# Reshaping a nanobody against a hydroxysteroid dehydrogenase

The surface covered by this nanobody lay on a 3-alpha-(or 20-beta)-hydroxysteroid dehydrogenase from Actinomycetota. It comprised a short, largely nonpolar helical stretch, several neighbouring loops and the target's C-terminal tail. All structures and outcomes described here were computed, and none was tested by experiment.

Target sequence: MLAAAEAAATQFGGIDIVVNNASALDRSGTEELSMKRYDLMQDINTRGTFLLSKAAIPQLRKAANPHILTLSPPLNLSPVWVGAHLGYTLSKYGMSLCTVGLAEELKADGIAANSLWPRTLIDTAAVRNIIGGASQARTPEIIADAAYAILARPSRECTGNLFIDDEVLAAEGVTDLSGYQRGEGELALDIFVDPA

Starting nanobody: DVQLVESGGGLVQPGGSLRLSCAASGDVLGIVRAGWYRQAPGKQRELVATIKYDGSTNYADSVKGRFTISRDNAKNTVYLQMNSLRPEDTAVYYCNAYILPRDFGAMDYWGQGTLVTVSS

Residues are numbered sequentially along each chain, without an antibody numbering scheme. In the starting model, the binder's CDR1 and CDR2 met the helical stretch around target Val80, and CDR1 also reached the tail at Pro195 and Ala196. CDR3 spread across target Trp81, Arg27 and the loop running from Glu186 to Ile191. Each candidate was made from, and compared with, the best design up to that point, called the parent.

## 1. Y98W

The Y98W variant seemed, in the prediction, to bind the target more strongly than its parent. Tyr98, in the binder's CDR3, had rested against target Leu189 and Pro195, and tryptophan kept both partners. Its broader ring probably covered these nonpolar side chains more fully. Elsewhere, binder Val32 gained a contact with target Asp194, and binder Ala106 with Leu189. The mutation was carried forward.

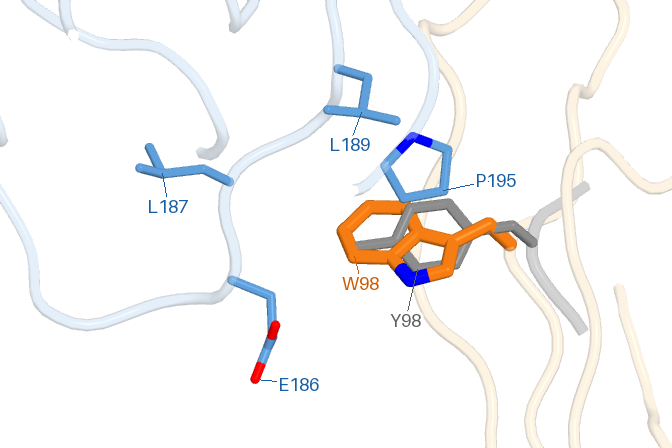
Y98W beside target Leu189 and Pro195, with the old side chain in gray, the new one in orange and target residues in blue. Only one of the repeated predictions is pictured each time, with dashes for its possible hydrogen bonds; some don't hold up in repeat predictions, and the text doesn't count them.

## 2. F104L

According to the structural model, F104L left binding essentially unaffected. In this parent, Phe104 of CDR3 lay against target Gly132 and Gly133, whereas leucine reached only Gly132. Glycines offer little for a ring to grip, which may explain why a smaller hydrophobic residue served equally well. The parent was retained.

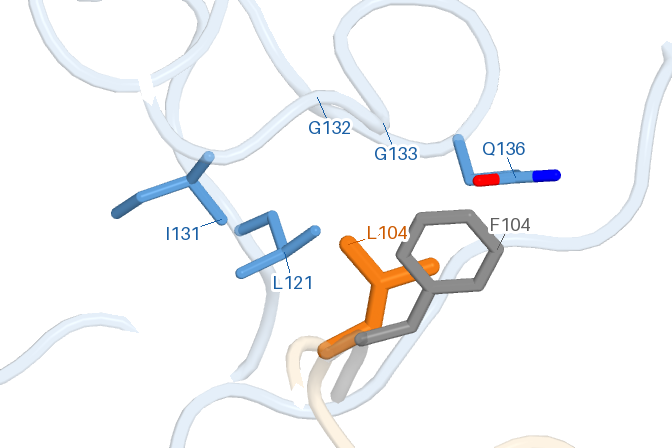
F104L near target Ile131, Gly132 and Gly133.

## 3. L100P/F104M/G105P

Following L100P/F104M/G105P, the target was predicted to be bound far worse than by the parent. Within CDR3, Leu100 had covered target Val80 and Trp81, Phe104 had met Gly132 and Gly133, and Gly105 had grazed Ala188 and Leu189. The candidate could not be placed reliably on the target, so its new contacts were unknown. Proline restricts the backbone, and two of them may have distorted the loop, but no single mutation could be blamed. All three were discarded.

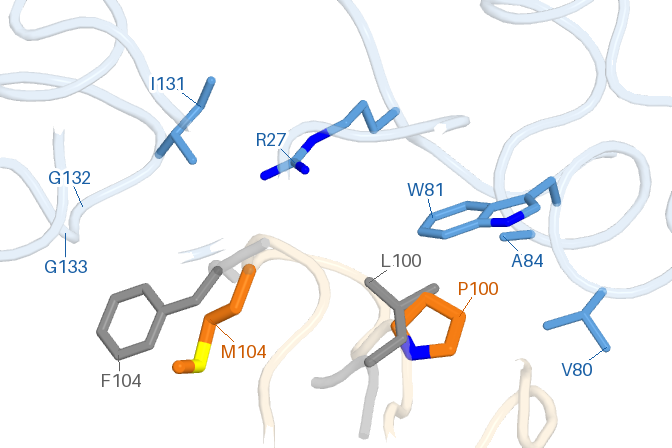
L100P and F104M with target Val80, Trp81, Gly132 and Gly133.

## 4. F104L/M107F

For F104L/M107F, the computed result was better binding. Binder residue 104 moved from target Gly132 and Gly133 to Ile130. Met107, also in CDR3, had touched target Gln136 and Ala188, and phenylalanine kept both while adding Leu121. Because F104L alone had been neutral in the same parent, M107F was the likely source of the gain, its flat ring bridging more nonpolar surface than methionine had. Both mutations passed into the new parent.

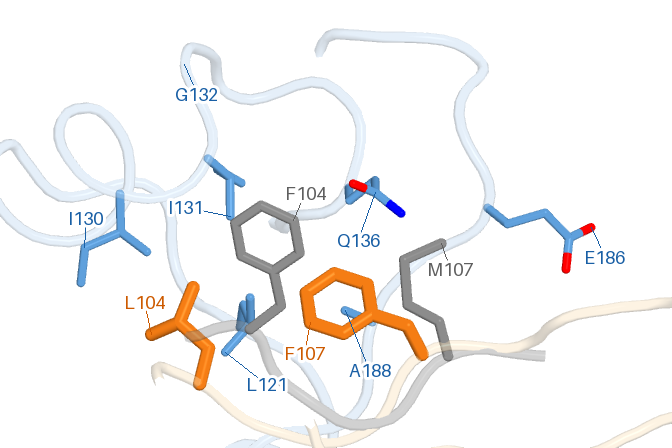
F104L/M107F among target Leu121, Ile130, Gln136 and Ala188.

## 5. Y53V

With Y53V introduced, the predicted affinity for the target fell sharply. Tyr53 in CDR2 had lain against target Pro79 and Val80, and with valine no dependable binding arrangement emerged. Aromatic rings stack well against proline, and a short, branched side chain presumably could not reproduce that coverage. Tyr53 stayed.

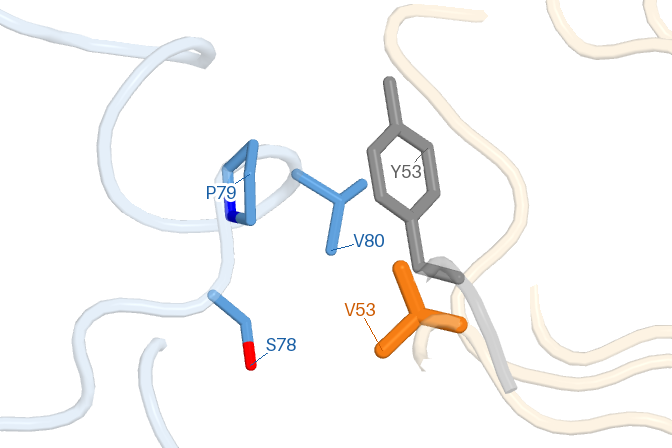
Y53V next to target Ser78, Pro79 and Val80.

## 6. D108N

D108N in the binder strengthened modelled binding. Asp108 of CDR3 had placed a negative charge close to the equally negative target Glu186. Asparagine, similar in size but neutral, settled against that glutamate, so relief of repulsion was the simplest explanation. Binder Arg33 also gained a hydrogen bond to the backbone of target Pro195, and Leu100 regained contact with Val80. This candidate became the parent.

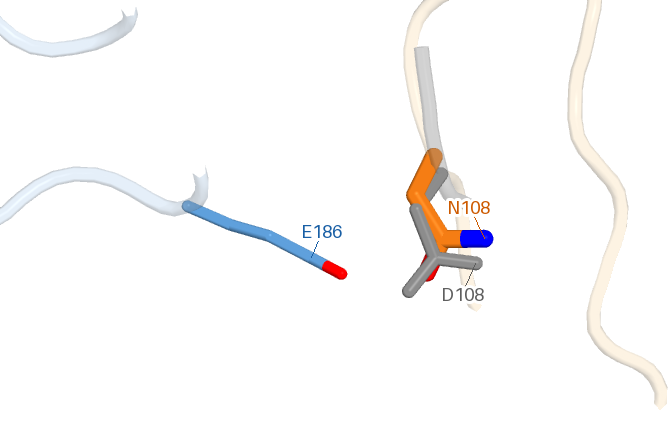
D108N beside target Glu186.

## 7. G30Y

The G30Y variant appeared to bind less strongly than the parent in the model. Gly30 of CDR1 had only brushed target Val80, while tyrosine leaned on both Val80 and Ala84. However, binder Tyr53 lost its contact with target Pro79, and binder Leu100 lost Val80. The added ring seemed to crowd out residues already using this helical stretch, and the mutation was dropped.

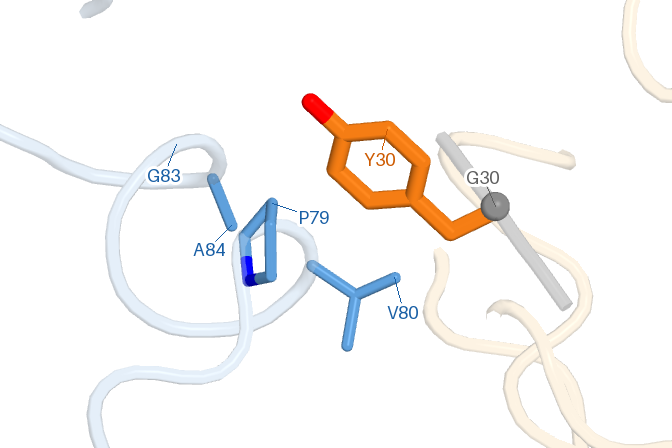
G30Y near target Pro79, Val80 and Ala84.

## 8. F107M

The structural model indicated that F107M decreased binding. Binder Phe107 had spanned target Leu121, Gln136 and Ala188, but the restored methionine held only Ala188. This reversal isolated position 107 and supported the reading of candidate 4: a broad, rigid ring apparently filled the site better than a slender, flexible chain. Phe107 was kept.

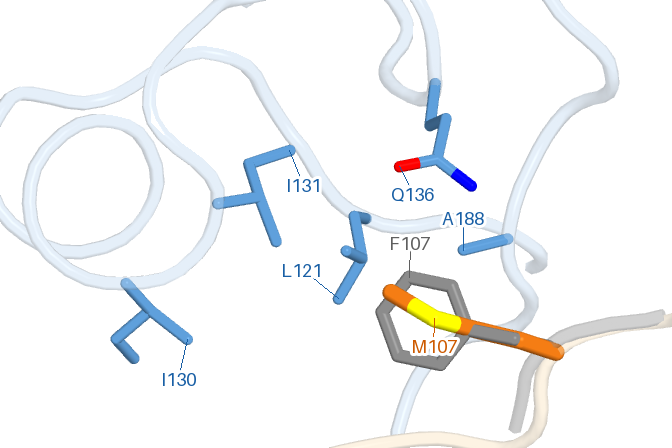
F107M with target Leu121, Gln136 and Ala188.

## 9. L104F

After L104F, the target was expected to be bound about as well as by the parent. Binder Leu104 now lay against target Leu25, Arg27, His85 and Ile191. Phenylalanine kept the first two and exchanged the others for Leu121. The partners of this position had shifted from model to model, suggesting that it had no fixed pocket to select between the two side chains. Leu104 remained.

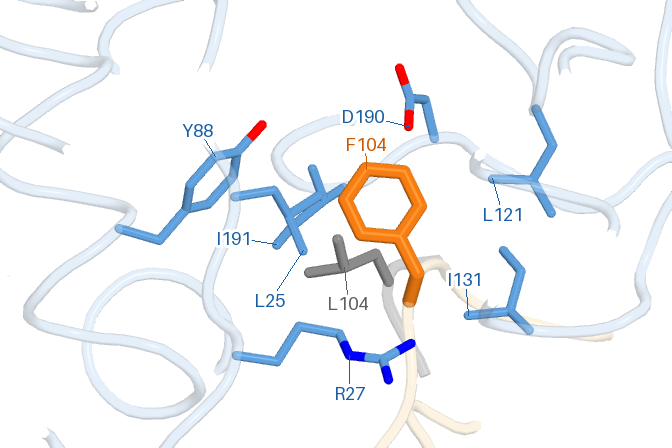
L104F among target Leu25, Arg27, Leu121 and Ile191.

## 10. L29F/A34G/T57A

The triple mutant L29F/A34G/T57A was predicted to bind the target better. Leu29 of CDR1 had made only glancing contact with target Ala84 and His85, whereas phenylalanine lay across Val80, Gly83 and Ala84. The small glycine and alanine plausibly left a flat face for the ring. Binder positions 34 in CDR1 and 57 in CDR2 had no persistent target contact before or after. Phe29 thus offered the most visible explanation, although indirect effects of the other mutations could not be excluded. All three were carried forward.

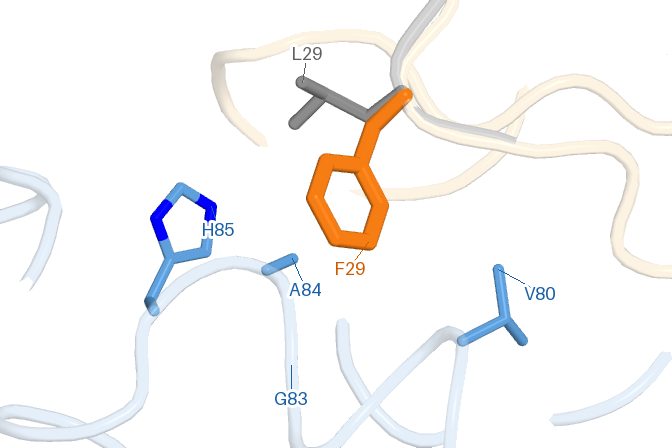
L29F over target Val80, Gly83, Ala84 and His85.

## 11. D103E

With D103E in place, the computed affinity held roughly steady. Asp103 of CDR3 had formed a salt bridge with target Arg27. Glutamate preserved it and, being one methylene longer, also touched target Ile130. The charge pairing evidently tolerated either length, and the extra contact brought no clear benefit. The parent was unchanged.

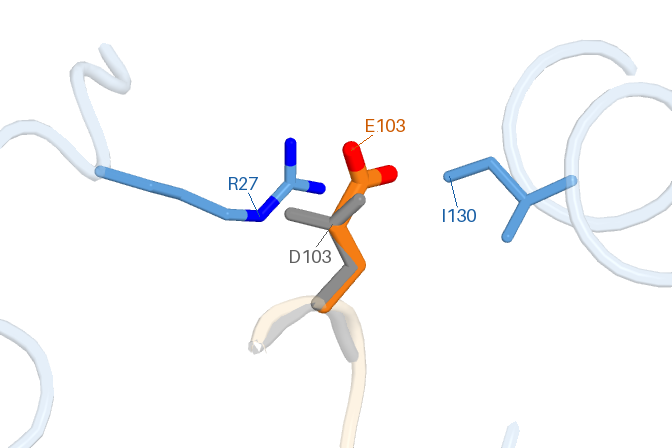
D103E with target Arg27 and Ile130.

## 12. F29E/R102Q/F107Y

Together, F29E/R102Q/F107Y weakened predicted binding. Glutamate at binder position 29 gave up the ring's contacts with target Val80, Gly83 and Ala84. In CDR3, Arg102 had made a backbone hydrogen bond with target His85, which glutamine merely skimmed. Tyr107 kept target Gln136 and Ala188, but traded packing against Leu121 and Ile131 for a hydrogen bond to the Ile131 backbone. Replacing nonpolar contacts with polar groups may have been costly, though the three effects could not be separated. None was adopted.

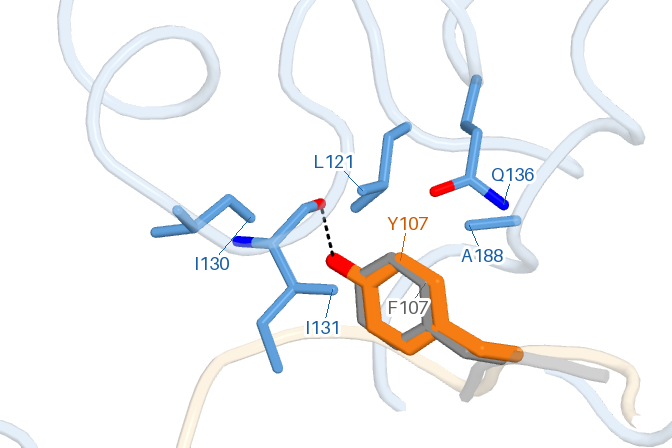
F107Y near target Leu121, Ile131, Gln136 and Ala188.

## 13. F29N/L100G

The modelled F29N/L100G variant seemed to bind less strongly than the parent. Binder Asn29 kept none of the phenylalanine's contacts, and Gly100 scarcely reached target Val80, where leucine had covered both Val80 and Trp81. Binder Pro101 moved against Val80, Trp81 and Ala84, while Arg102 lost its backbone hydrogen bond with His85. The loop's rearrangement apparently did not compensate for removing two hydrophobic side chains from the same patch, although the share of each was unknown. The parent was retained.

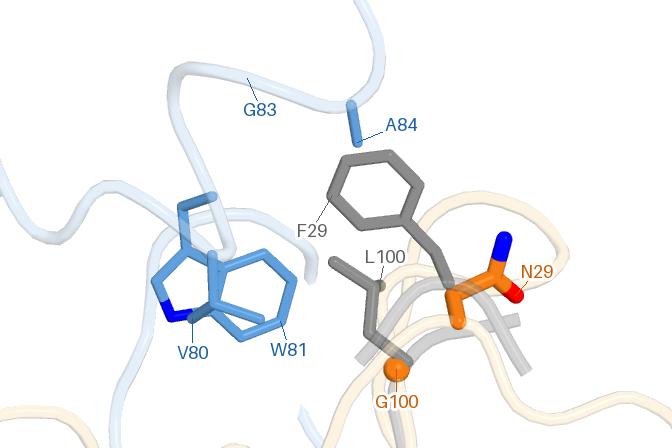
F29N/L100G facing target Val80, Trp81, Gly83 and Ala84.

## 14. W98Y

According to the model, W98Y decreased binding. Tyrosine at binder position 98 still touched target Leu189 and Pro195, as tryptophan had, and binder Leu100 even gained Ala84. The contacts alone therefore did not explain the loss. The result nevertheless agreed with candidate 1 in favouring the larger ring, and Trp98 stayed.

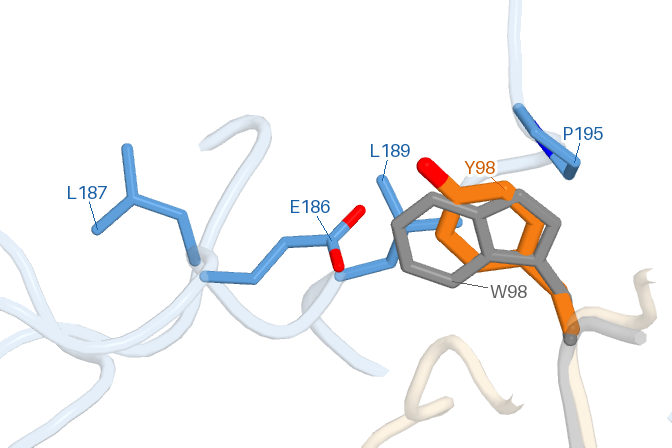
W98Y beside target Leu189 and Pro195.

## 15. G105I

Following G105I, predicted binding was far worse than that of the parent. Gly105 of CDR3 had passed lightly over target Leu121, Leu189, Asp190 and Ile191. Isoleucine pressed against Leu121 and Ala188, and binder Leu104 gained a contact with Tyr88 and a main-chain hydrogen bond with Ile191. At the same time, binder Phe107 lost Leu121 and Arg102 lost its hydrogen bond with His85. Glycine probably allowed a close approach or a backbone shape that a branched residue could not accommodate. The mutation was discarded.

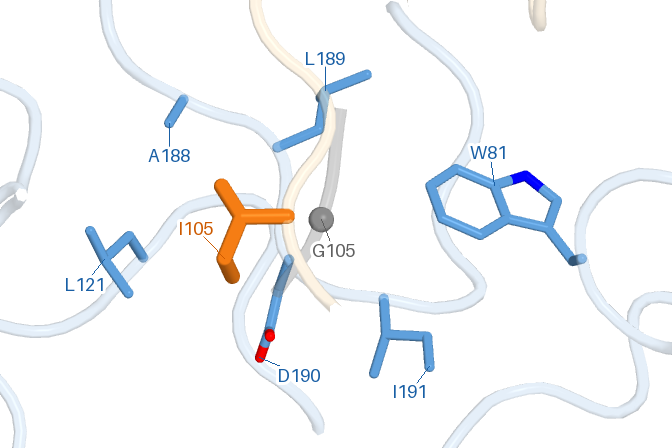
G105I among target Leu121, Ala188, Leu189 and Ile191.

## 16. Y53T

For Y53T, the calculation pointed to worse binding. Threonine at this CDR2 position kept target Val80 and formed a hydrogen bond with Ser78, but lost the tyrosine's contact with Pro79. The hydrogen bond may explain why the setback was milder than with the similarly shaped valine, although the parents differed. Neither short side chain replaced the ring, and Tyr53 was kept.

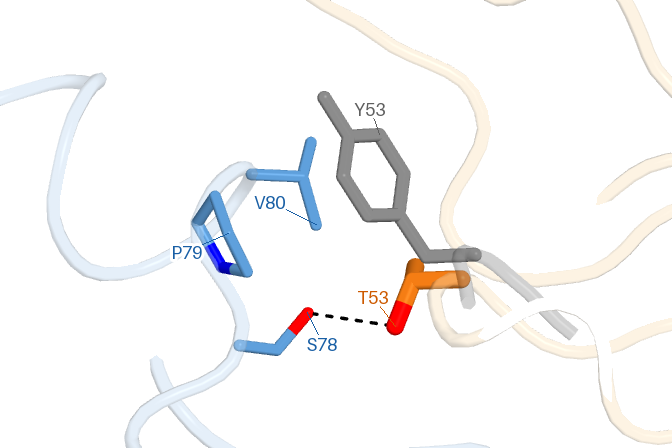
Y53T next to target Ser78, Pro79 and Val80.

## 17. A106G

With A106G introduced, the predicted affinity fell steeply. Ala106 of CDR3 had nestled against target Trp81 and Leu189 while forming a main-chain hydrogen bond with Leu189. Glycine kept the hydrogen bond but lost both nonpolar contacts. Binder Val32 also lost target Pro195, and new interactions of binder Leu100 with Ala84 and Asn108 with Glu186 did not make up the difference. Removing one methyl group probably left a gap and loosened the loop. Ala106 was retained.

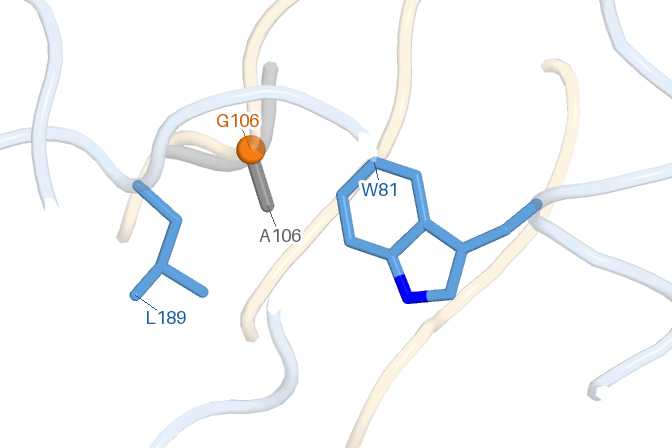
A106G with target Trp81 and Leu189.

## What the predictions favoured

The best design overall was candidate 10, which carried L29F/A34G/T57A/Y98W/F104L/M107F/D108N. It was predicted to bind far better than the starting nanobody, and its interface was modelled with confidence.

Final sequence: DVQLVESGGGLVQPGGSLRLSCAASGDVFGIVRGGWYRQAPGKQRELVATIKYDGSANYADSVKGRFTISRDNAKNTVYLQMNSLRPEDTAVYYCNAWILPRDLGAFNYWGQGTLVTVSS

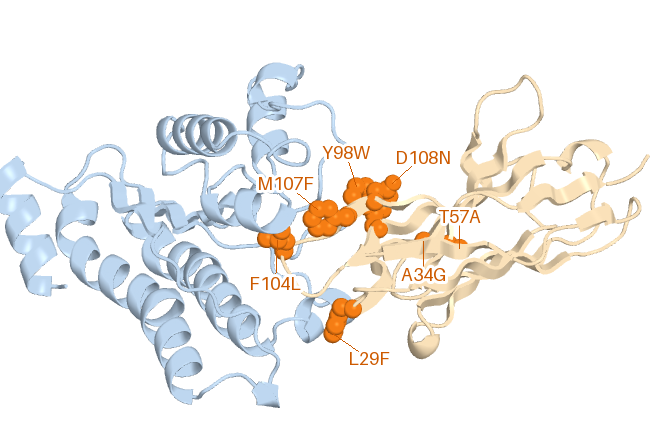
The whole final complex, with the target in pale blue, the binder in pale orange and side chains that differ from the start as orange spheres.

The predictions favoured aromatic side chains on the target's nonpolar patches: binder Trp98 against Leu189 and Pro195, Phe107 against Leu121, Ile131, Gln136 and Ala188, and Tyr53 against Pro79 and Val80. Phe29 and Leu100 also covered the helical stretch around target Val80, though they were varied only alongside other mutations. Small residues mattered too, with glycine preferred at binder position 105 and alanine at 106, where its methyl group met target Trp81 and Leu189.

Among polar positions, the models preferred a neutral amide at binder 108 beside target Glu186, and accepted either acid at 103 opposite Arg27. Hydrogen bonds from binder Arg33 to the target's tail, and from the backbone at Arg102 to His85, completed the interface. Position 104 accepted leucine or phenylalanine. The predictions argued against a negative charge near target Glu186, smaller side chains at binder positions 53, 98, 106 and 107, and bulk at 30 or 105, where new contacts came at the expense of existing ones.